# Side-chain edits in a nanobody against a DeoR family transcriptional regulator

The target was a DeoR family transcriptional regulator from Lactobacillaceae, possibly a single domain of the protein.

Target sequence: MNQEQRLLKIKELLKQRQHLSTRELATYFKVSFDTARRDVIHLTSTGQAIRVHGGLMATRKSSITALLLAKTSRI

Starting nanobody, numbered sequentially along the chain: QVQLQESGGGLVQAGGSLRLSCTYSGQTSSIDAMGWFRQAPGKERETVATIDFILGITQYADAVKGRFTISRDNAKDTVYLEMNSLKPEDTAVYYCASGETYYGDLRVRNWGQGTQVTVSS

Predicted structure:
């Protein structure tokens, strides 16, 4: 499975999980932490997910949980 | 080795409900995911629902979405399939399966013996 296919699957996972950590992704896909970290960076740098401490969140604008977690992570 | 024991199959009227149970035992630390599959006479075995043990992600066949629910009870080493709004086309032998995830998909390593579900109209 190449990165592009893995990124599509991550977006599907975010439909059921508001948050996914880099470690969870590495375990789930059986890839290195660095591979999962590159996936997180790609999705968040392209606006497909929200970067949070240790992972990413779904991009739903009305999610109060996402906003609170992003705010807390900066502290 | 992993052992799987299904229960809860039977005869039910269309529109009815049924809950299947699958108890797993043995070397269960090797299980990354479990699922329910079904096989109707003259058809290939098909995936019904899966649940992964890492993230708790569930997946369903389109034909059962909104009617069936897969869940896991860690305390009882049991996975359930709650089947609601049953239709005659849901008639099949239902198999519990366990295995590993491969890029998010279940790779089956062990099968249960199967339980018959018959939905009469």
């Amino acid at each position: 499975m190449n990165q592009e296919q893995r990124l599509l699957k991550i977006k599907e996972l975010l439909k059921q999980r508001q948050h996914l950590s880099t470690r969870e992704l590495a375990t789930y896909f059986k890839v290195s932490f660095d591979t999962a970290r590159r996936d997180v960076i790609h999705l968040t740098s392209t606006g497909q997910a929200i970067r949070v401490h240790g992972g990413l969140m779904a991009t739903r604008k009305s999610s109060i949980t996402a906003l609170l977690l992003a705010k807390t992570s900066r502290i | 080795q992993v052992q799987l024991q299904e229960s809860g199959g039977g005869l039910v009227q269309a529109g009815g409900s049924l809950r299947l149970s699958c108890t797993y035992s043995g070397q269960t630390s090797s299980i990354d995911a479990m699922g329910w599959f079904r096989q109707a006479p003259g058809k290939e075995r098909e995936t019904v629902a899966t649940i992964d043990f890492i993230l708790g992600i569930t997946q369903y066949a389109d034909a059962v979405k909104g009617r069936f629910t897969i869940s896991r009870d860690n305390a009882k080493d049991t996975v359930y399939l709650e089947m609601n709004s049953l239709k005659p086309e849901d008639t099949a032998v239902y198999y519990c399966a366990s295995g590993e995830t491969y890029y998010g998909d279940l790779r089956v390593r062990n099968w249960g013996q199967g339980t018959q579900v018959t939905v009469s109209s």

All structures and binding changes described here were predicted by computation, and none was observed experimentally.

## CDR2 and CDR3 around target Y28 and K30

The first step introduced D52R into the binder, which was then predicted to rank far below the reference (the best design so far, initially the starting nanobody). In the reference, D52 of CDR2 lay against Y28, a helical residue of the target. The arginine variant could not be placed on the target with confidence. Arginine reverses the charge and is much longer than aspartate, and either difference may have disturbed the fit beside the aromatic ring.

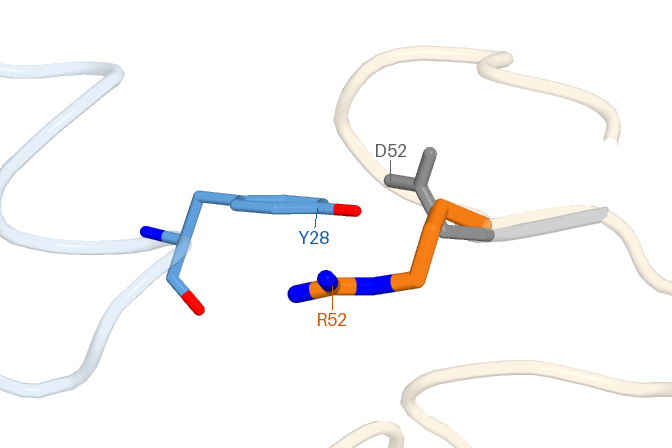
Binder edit D52R near target Y28, overlaid on the reference pose, with the old side chain in gray, the new one in orange and target residues in blue. Dashes in these pictures mark polar contacts in a single prediction; the description keeps to bonds found in a majority of the models.

The modelled effect of the next step, L55Q/G104I, was to weaken binding severely. Binder L55 in CDR2 had rested against target L20, E24 and Y28 while its backbone formed a hydrogen bond to R17. Binder G104 in CDR3 had made a backbone hydrogen bond to target Y28. No reliable complex emerged for the variant. Glutamine placed a polar amide where leucine had packed, and isoleucine added a branched side chain where there had been none, but their effects could not be separated.

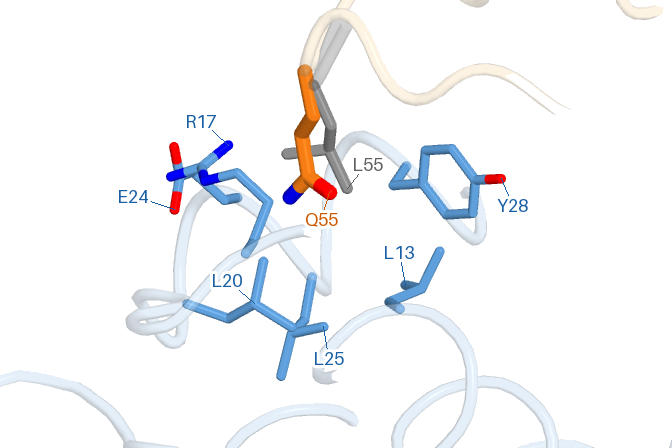
Binder edit L55Q, overlaid on the reference pose, with target L13, R17, L20, E24 and Y28.

T101E was likely, relative to the reference, highly detrimental to binding. Binder T101 in CDR3 had formed a backbone hydrogen bond with K30, in a target loop, and with glutamate the binding mode became uncertain. An acid near a lysine might seem attractive, but the original bond used the main chain, and K30 already had a salt-bridge partner in binder D32. The compact, neutral threonine may have been better at holding the loop in position.

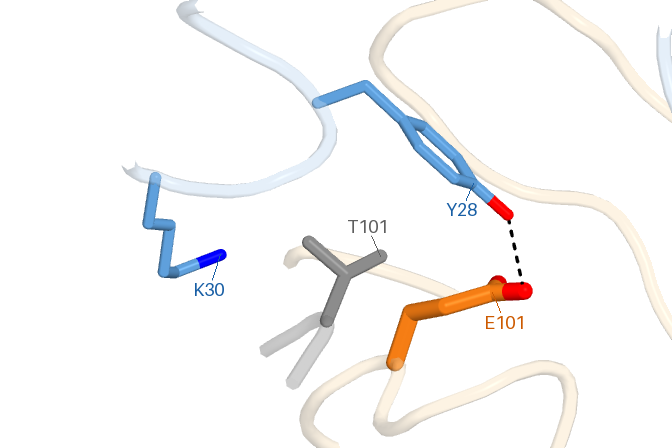
Binder edit T101E with target Y28 and K30.

With D52E/L55R, the binder likely ranked far below the reference. Both original residues had touched target Y28, and the variant had no dependable docked arrangement. Glutamate kept the charge at binder position 52 but lengthened the side chain, while arginine brought a long, charged group to the patch that leucine had covered. Pairing with target E24 was conceivable for that arginine, yet there was no sign of such a benefit. Either edit could have caused the loss.

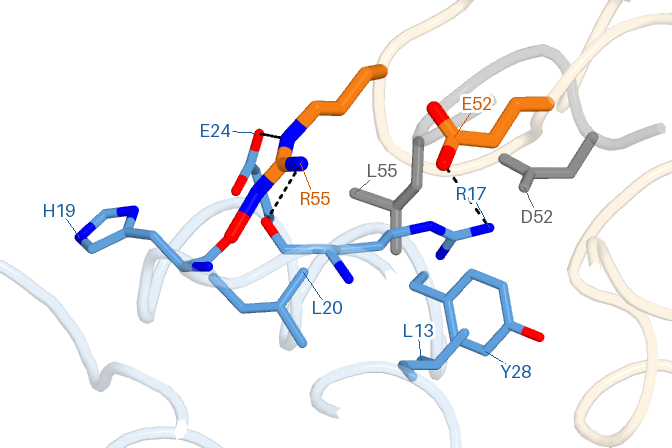
Binder edits D52E/L55R with target L13, R17, L20, E24 and Y28.

T101D/Y103L was expected to weaken binding greatly. These CDR3 edits replaced the threonine whose backbone bonded to target K30 and the tyrosine that lay against target M1, and they left the position of the nanobody unresolved. The result resembled that of T101E, consistent with an acid being unsuitable at binder position 101, although a contribution from Y103L could not be excluded.

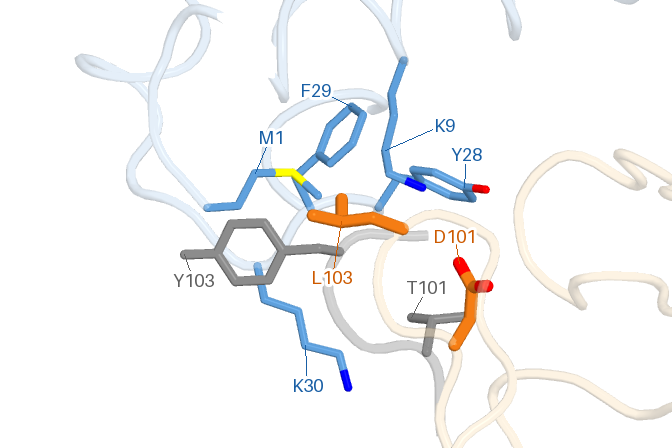
Binder edits T101D/Y103L, overlaid on the reference pose, with target M1, K9, Y28, F29 and K30.

L55F was predicted to be very harmful to binding relative to the reference. The leucine's contacts with target L20, E24 and Y28 gave way to a model with no trustworthy placement. Because phenylalanine is also nonpolar, this single edit suggested that hydrophobicity was insufficient at binder position 55. A broad, rigid ring probably fitted the space less well than a branched aliphatic chain. The starting nanobody remained the reference.

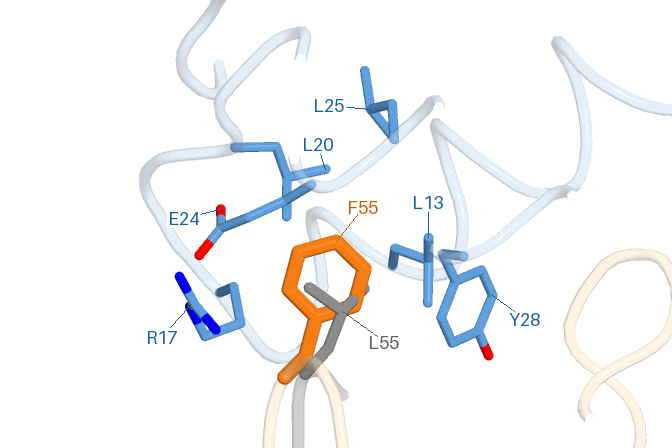
Binder edit L55F with target L13, R17, L20, E24 and Y28.

## The target's N-terminus and the binder's CDR1

With Y103S, the binder likely ranked above the reference. Binder Y103 had touched M1 at the target's N-terminus, and serine preserved that contact, so the aromatic ring appeared dispensable. A small polar residue may be easier to accommodate beside a chain end, though the contacts alone did not explain the gain. The Y103S design became the reference.

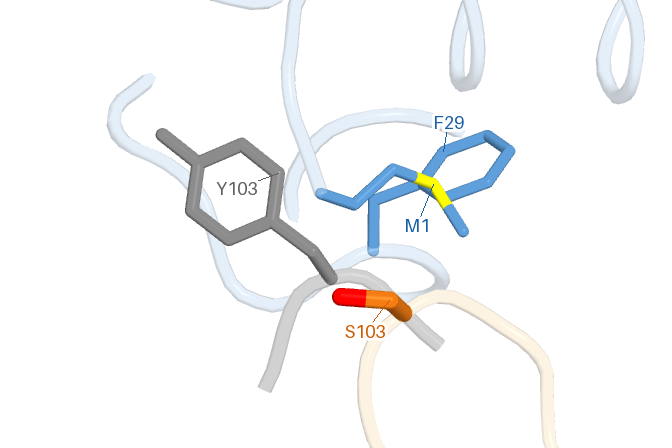
Binder edit Y103S with target M1 and F29.

The computed effect of T28I/M34V was to strengthen binding. Neither of these binder CDR1 positions made a persistent contact with the target, before or after the change. Any benefit was presumably indirect, perhaps through the shape of the loop that carries binder D32, and it could not be assigned to either edit individually. Both were carried forward with Y103S in the new reference.

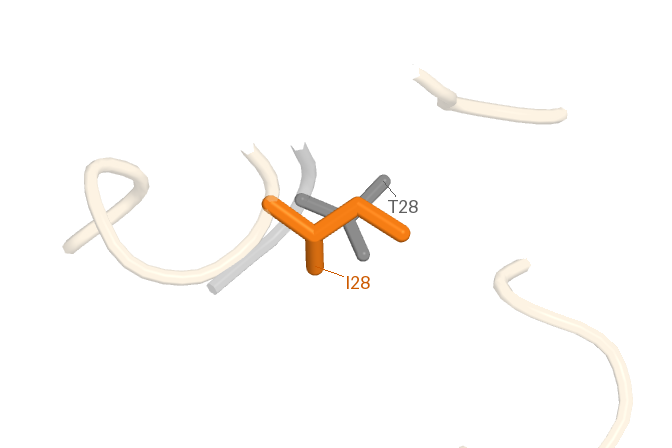
Binder edit T28I, with no target residue near enough to be drawn.

## CDR2 from target L13 to Y28

I57L was likely to be strongly detrimental to binding. Binder I57 had sat against L13 and Q16 on a target helix, whereas leucine touched Q16 and the loop residue R17. The neighbouring binder T58 lost its hydrogen bonds to Q16, and in CDR3, T101 lost its backbone bond to target K30. Leucine and isoleucine differ only in where they branch, so the isoleucine's shape seemed important both for reaching L13 and for seating the rest of the interface.

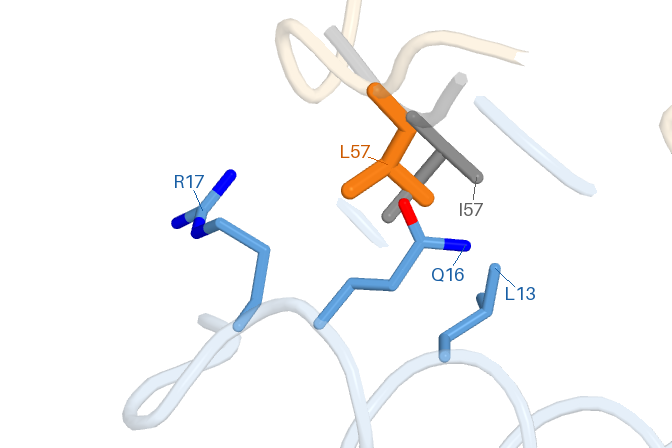
Binder edit I57L with target L13, Q16 and R17.

With L55D, the binder was expected to rank far below the reference. In this reference, binder L55 contacted target L13 as well as L20, E24 and Y28, and retained its backbone bond to R17. The aspartate variant gave no credible bound structure. A short carboxylate would cover the nonpolar surface poorly and could be repelled by target E24. Together with L55F, this pointed to a need for both the shape and the nonpolar character of leucine.

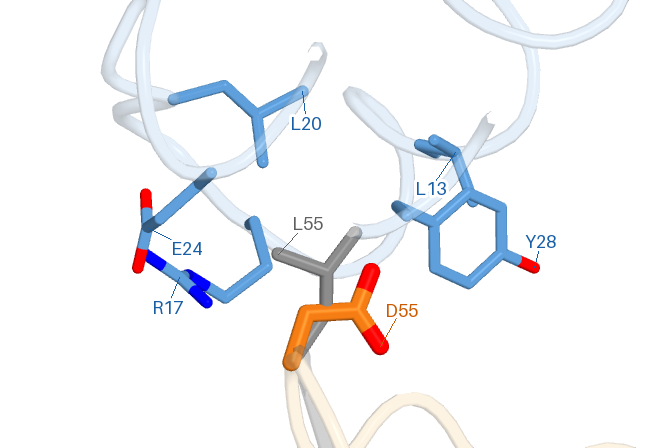
Binder edit L55D, overlaid on the reference pose, with target L13, R17, L20, E24 and Y28.

In the model, D52G weakened binding sharply. It removed the binder side chain that had met target Y28, and the complex was no longer well defined. Since arginine had also fared badly here, excess bulk could not be the whole explanation for this position's sensitivity. Aspartate may have provided the appropriate reach toward Y28 while supporting the conformation of CDR2, which glycine would leave more flexible.

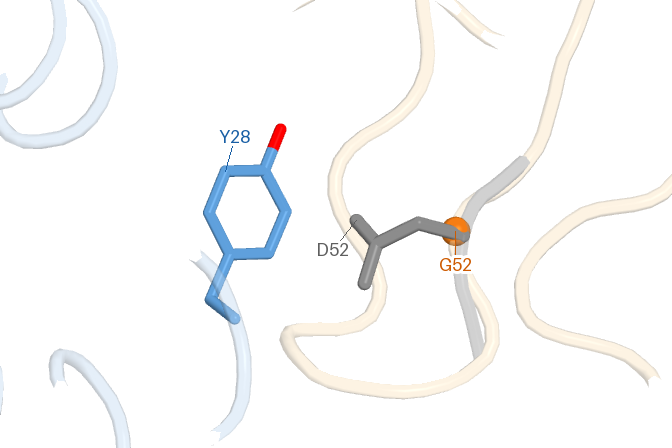
Binder edit D52G, overlaid on the reference pose, with target Y28.

T58Y was likely unfavorable for binding relative to the reference. Binder T58 had hydrogen-bonded to target Q16 through both its backbone and its side chain. Tyrosine kept the backbone bond but replaced the side-chain bond with a packing contact. Its hydroxyl lies much farther from the main chain than threonine's, and contact with the ring apparently did not make up for the lost polar interaction.

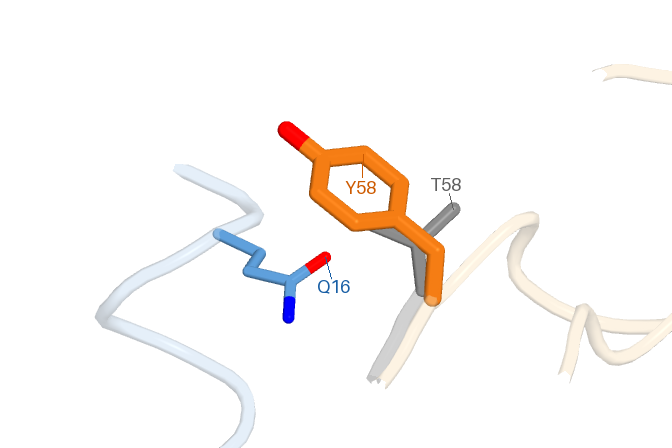
Binder edit T58Y with target Q16.

With I54N, the binder likely ranked below the reference. Binder I54 had leaned on T27 and Y28 of the target helix, but asparagine only grazed T27. The adjacent binder L55 also lost contact with target L13. The polar amide seemed to offer too little nonpolar surface to cover this part of the helix, and the edit was not retained.

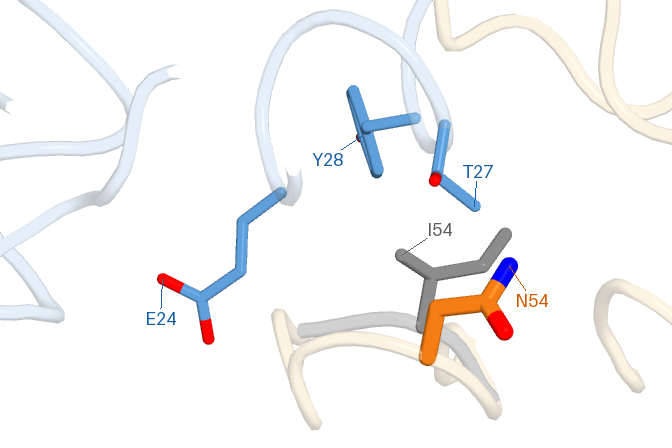
Binder edit I54N with target E24, T27 and Y28.

## The target lysines and the helix bearing Y28

The predicted effect of D32I was to weaken binding drastically. Binder D32 in CDR1 had formed a salt bridge with target K30, and with isoleucine no convincing orientation was found. A hydrocarbon side chain can neither balance the lysine's charge nor accept its hydrogen bonds, which suggested that this ion pair helped to anchor the nanobody.

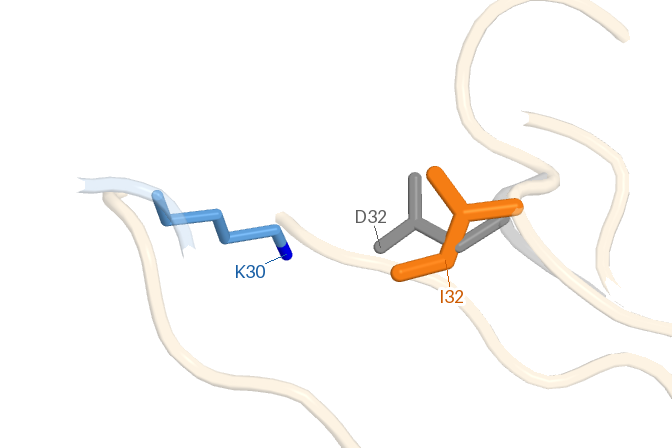
Binder edit D32I, overlaid on the reference pose, with target K30.

G104P was likely very damaging to binding. Binder G104 made only a faint contact with target Y28 in this reference, and proline made no lasting contact at all. The larger changes lay elsewhere in CDR3: T101 lost its backbone bond to target K30, S103 left target M1, and D105 lost its salt bridge with target K9. A new contact between binder Y102 and target F29 did not compensate. Glycine probably allowed a backbone conformation that proline's ring forbids, so a residue with little contact of its own could still govern that of its neighbours.

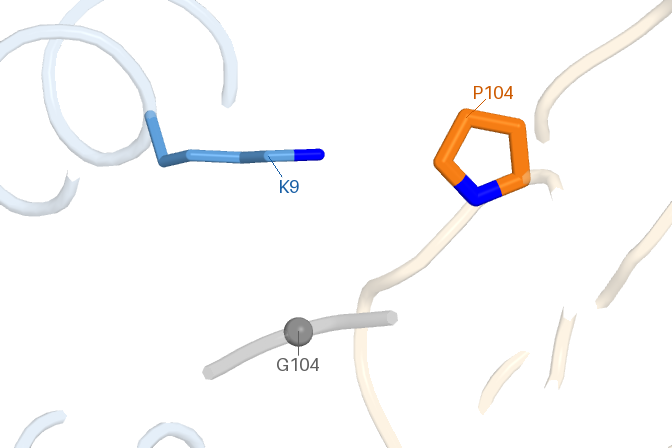
Binder edit G104P with target K9, showing the reference binder overlaid on the variant's pose.

With L55F, now applied to the reference carrying T28I/M34V/Y103S, the binder likely ranked far lower. Leucine had fitted among target L13, L20, E24 and Y28, and phenylalanine again left the docking uncertain. The same result in both backgrounds supported a local steric constraint that the edits in CDR1 and CDR3 had not relieved.

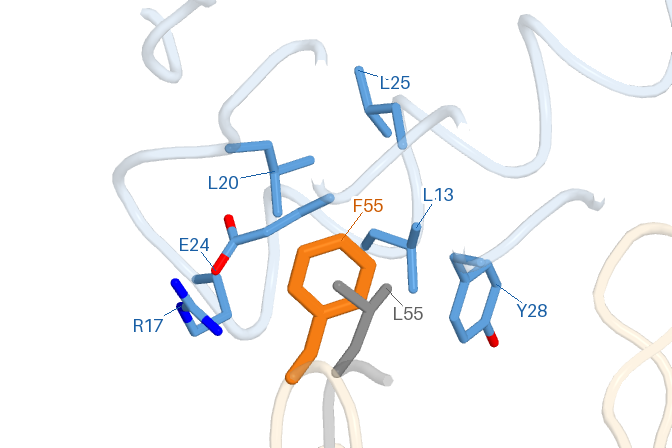
Binder edit L55F in the T28I/M34V/Y103S background, with target L13, R17, L20, E24 and Y28.

I54Y was computed to strengthen binding. Tyrosine kept the isoleucine's contacts with target T27 and Y28 and extended along the helix to E24. Binder L55 lost contact with target L13 and L20, but the broader coverage by the ring apparently outweighed this. Taken with I54N, the result suggested that binder position 54 benefited from a large packing surface. The edit was carried forward.

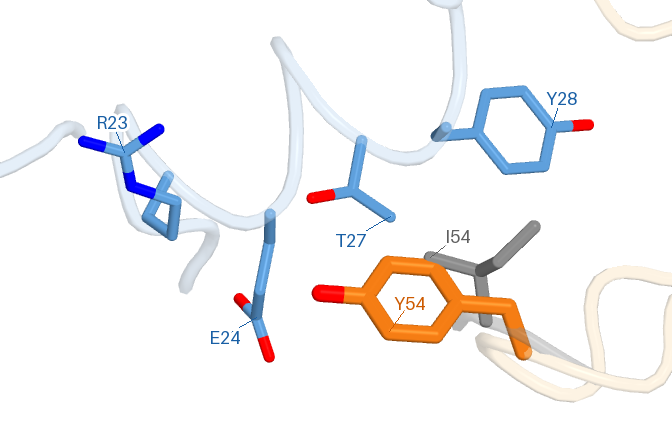
Binder edit I54Y with target R23, E24, T27 and Y28.

## The resulting interface

The best design overall carried T28I/M34V/I54Y/Y103S. It was predicted to bind far better than the starting nanobody, although confidence in its modelled interface was only moderate.

Final sequence: QVQLQESGGGLVQAGGSLRLSCTYSGQISSIDAVGWFRQAPGKERETVATIDFYLGITQYADAVKGRFTISRDNAKDTVYLEMNSLKPEDTAVYYCASGETYSGDLRVRNWGQGTQVTVSS

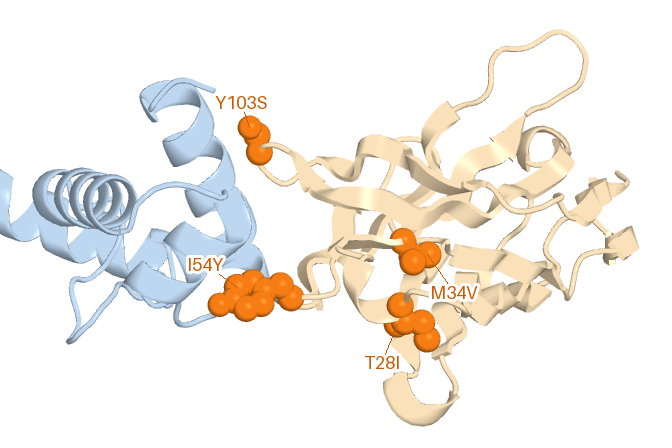
The whole final complex, with the target in pale blue, the binder in pale orange and the side chains that differ from the start as orange spheres.

The predictions favored a binder whose CDR2 gathered around target Y28, which was contacted by D52, Y54, L55 and I57 in the final model. Binder position 54 preferred an aromatic side chain spanning target E24, T27 and Y28 to a small polar one. Position 55 was best left as leucine, with neither a ring nor an acid in its place, and position 52 as aspartate. Toward target L13 and Q16, the preferred residues were isoleucine at 57, where even leucine was costly, and threonine at 58, with its short hydrogen-bonding side chain.

Around this core, the predictions favored the binder acids D32 and D105 opposite target K30 and K9, respectively, although D105 itself was never varied. In CDR3 they favored threonine at 101 for the backbone bond to K30, a small serine at 103 beside target M1, and a flexible glycine at 104. The CDR1 pair I28 and V34 helped without steady contact with the target. The changes to avoid were a nonpolar residue at binder position 32, an acid at 101, proline at 104, and altered size or branching at the closely fitted positions 52, 55 and 57.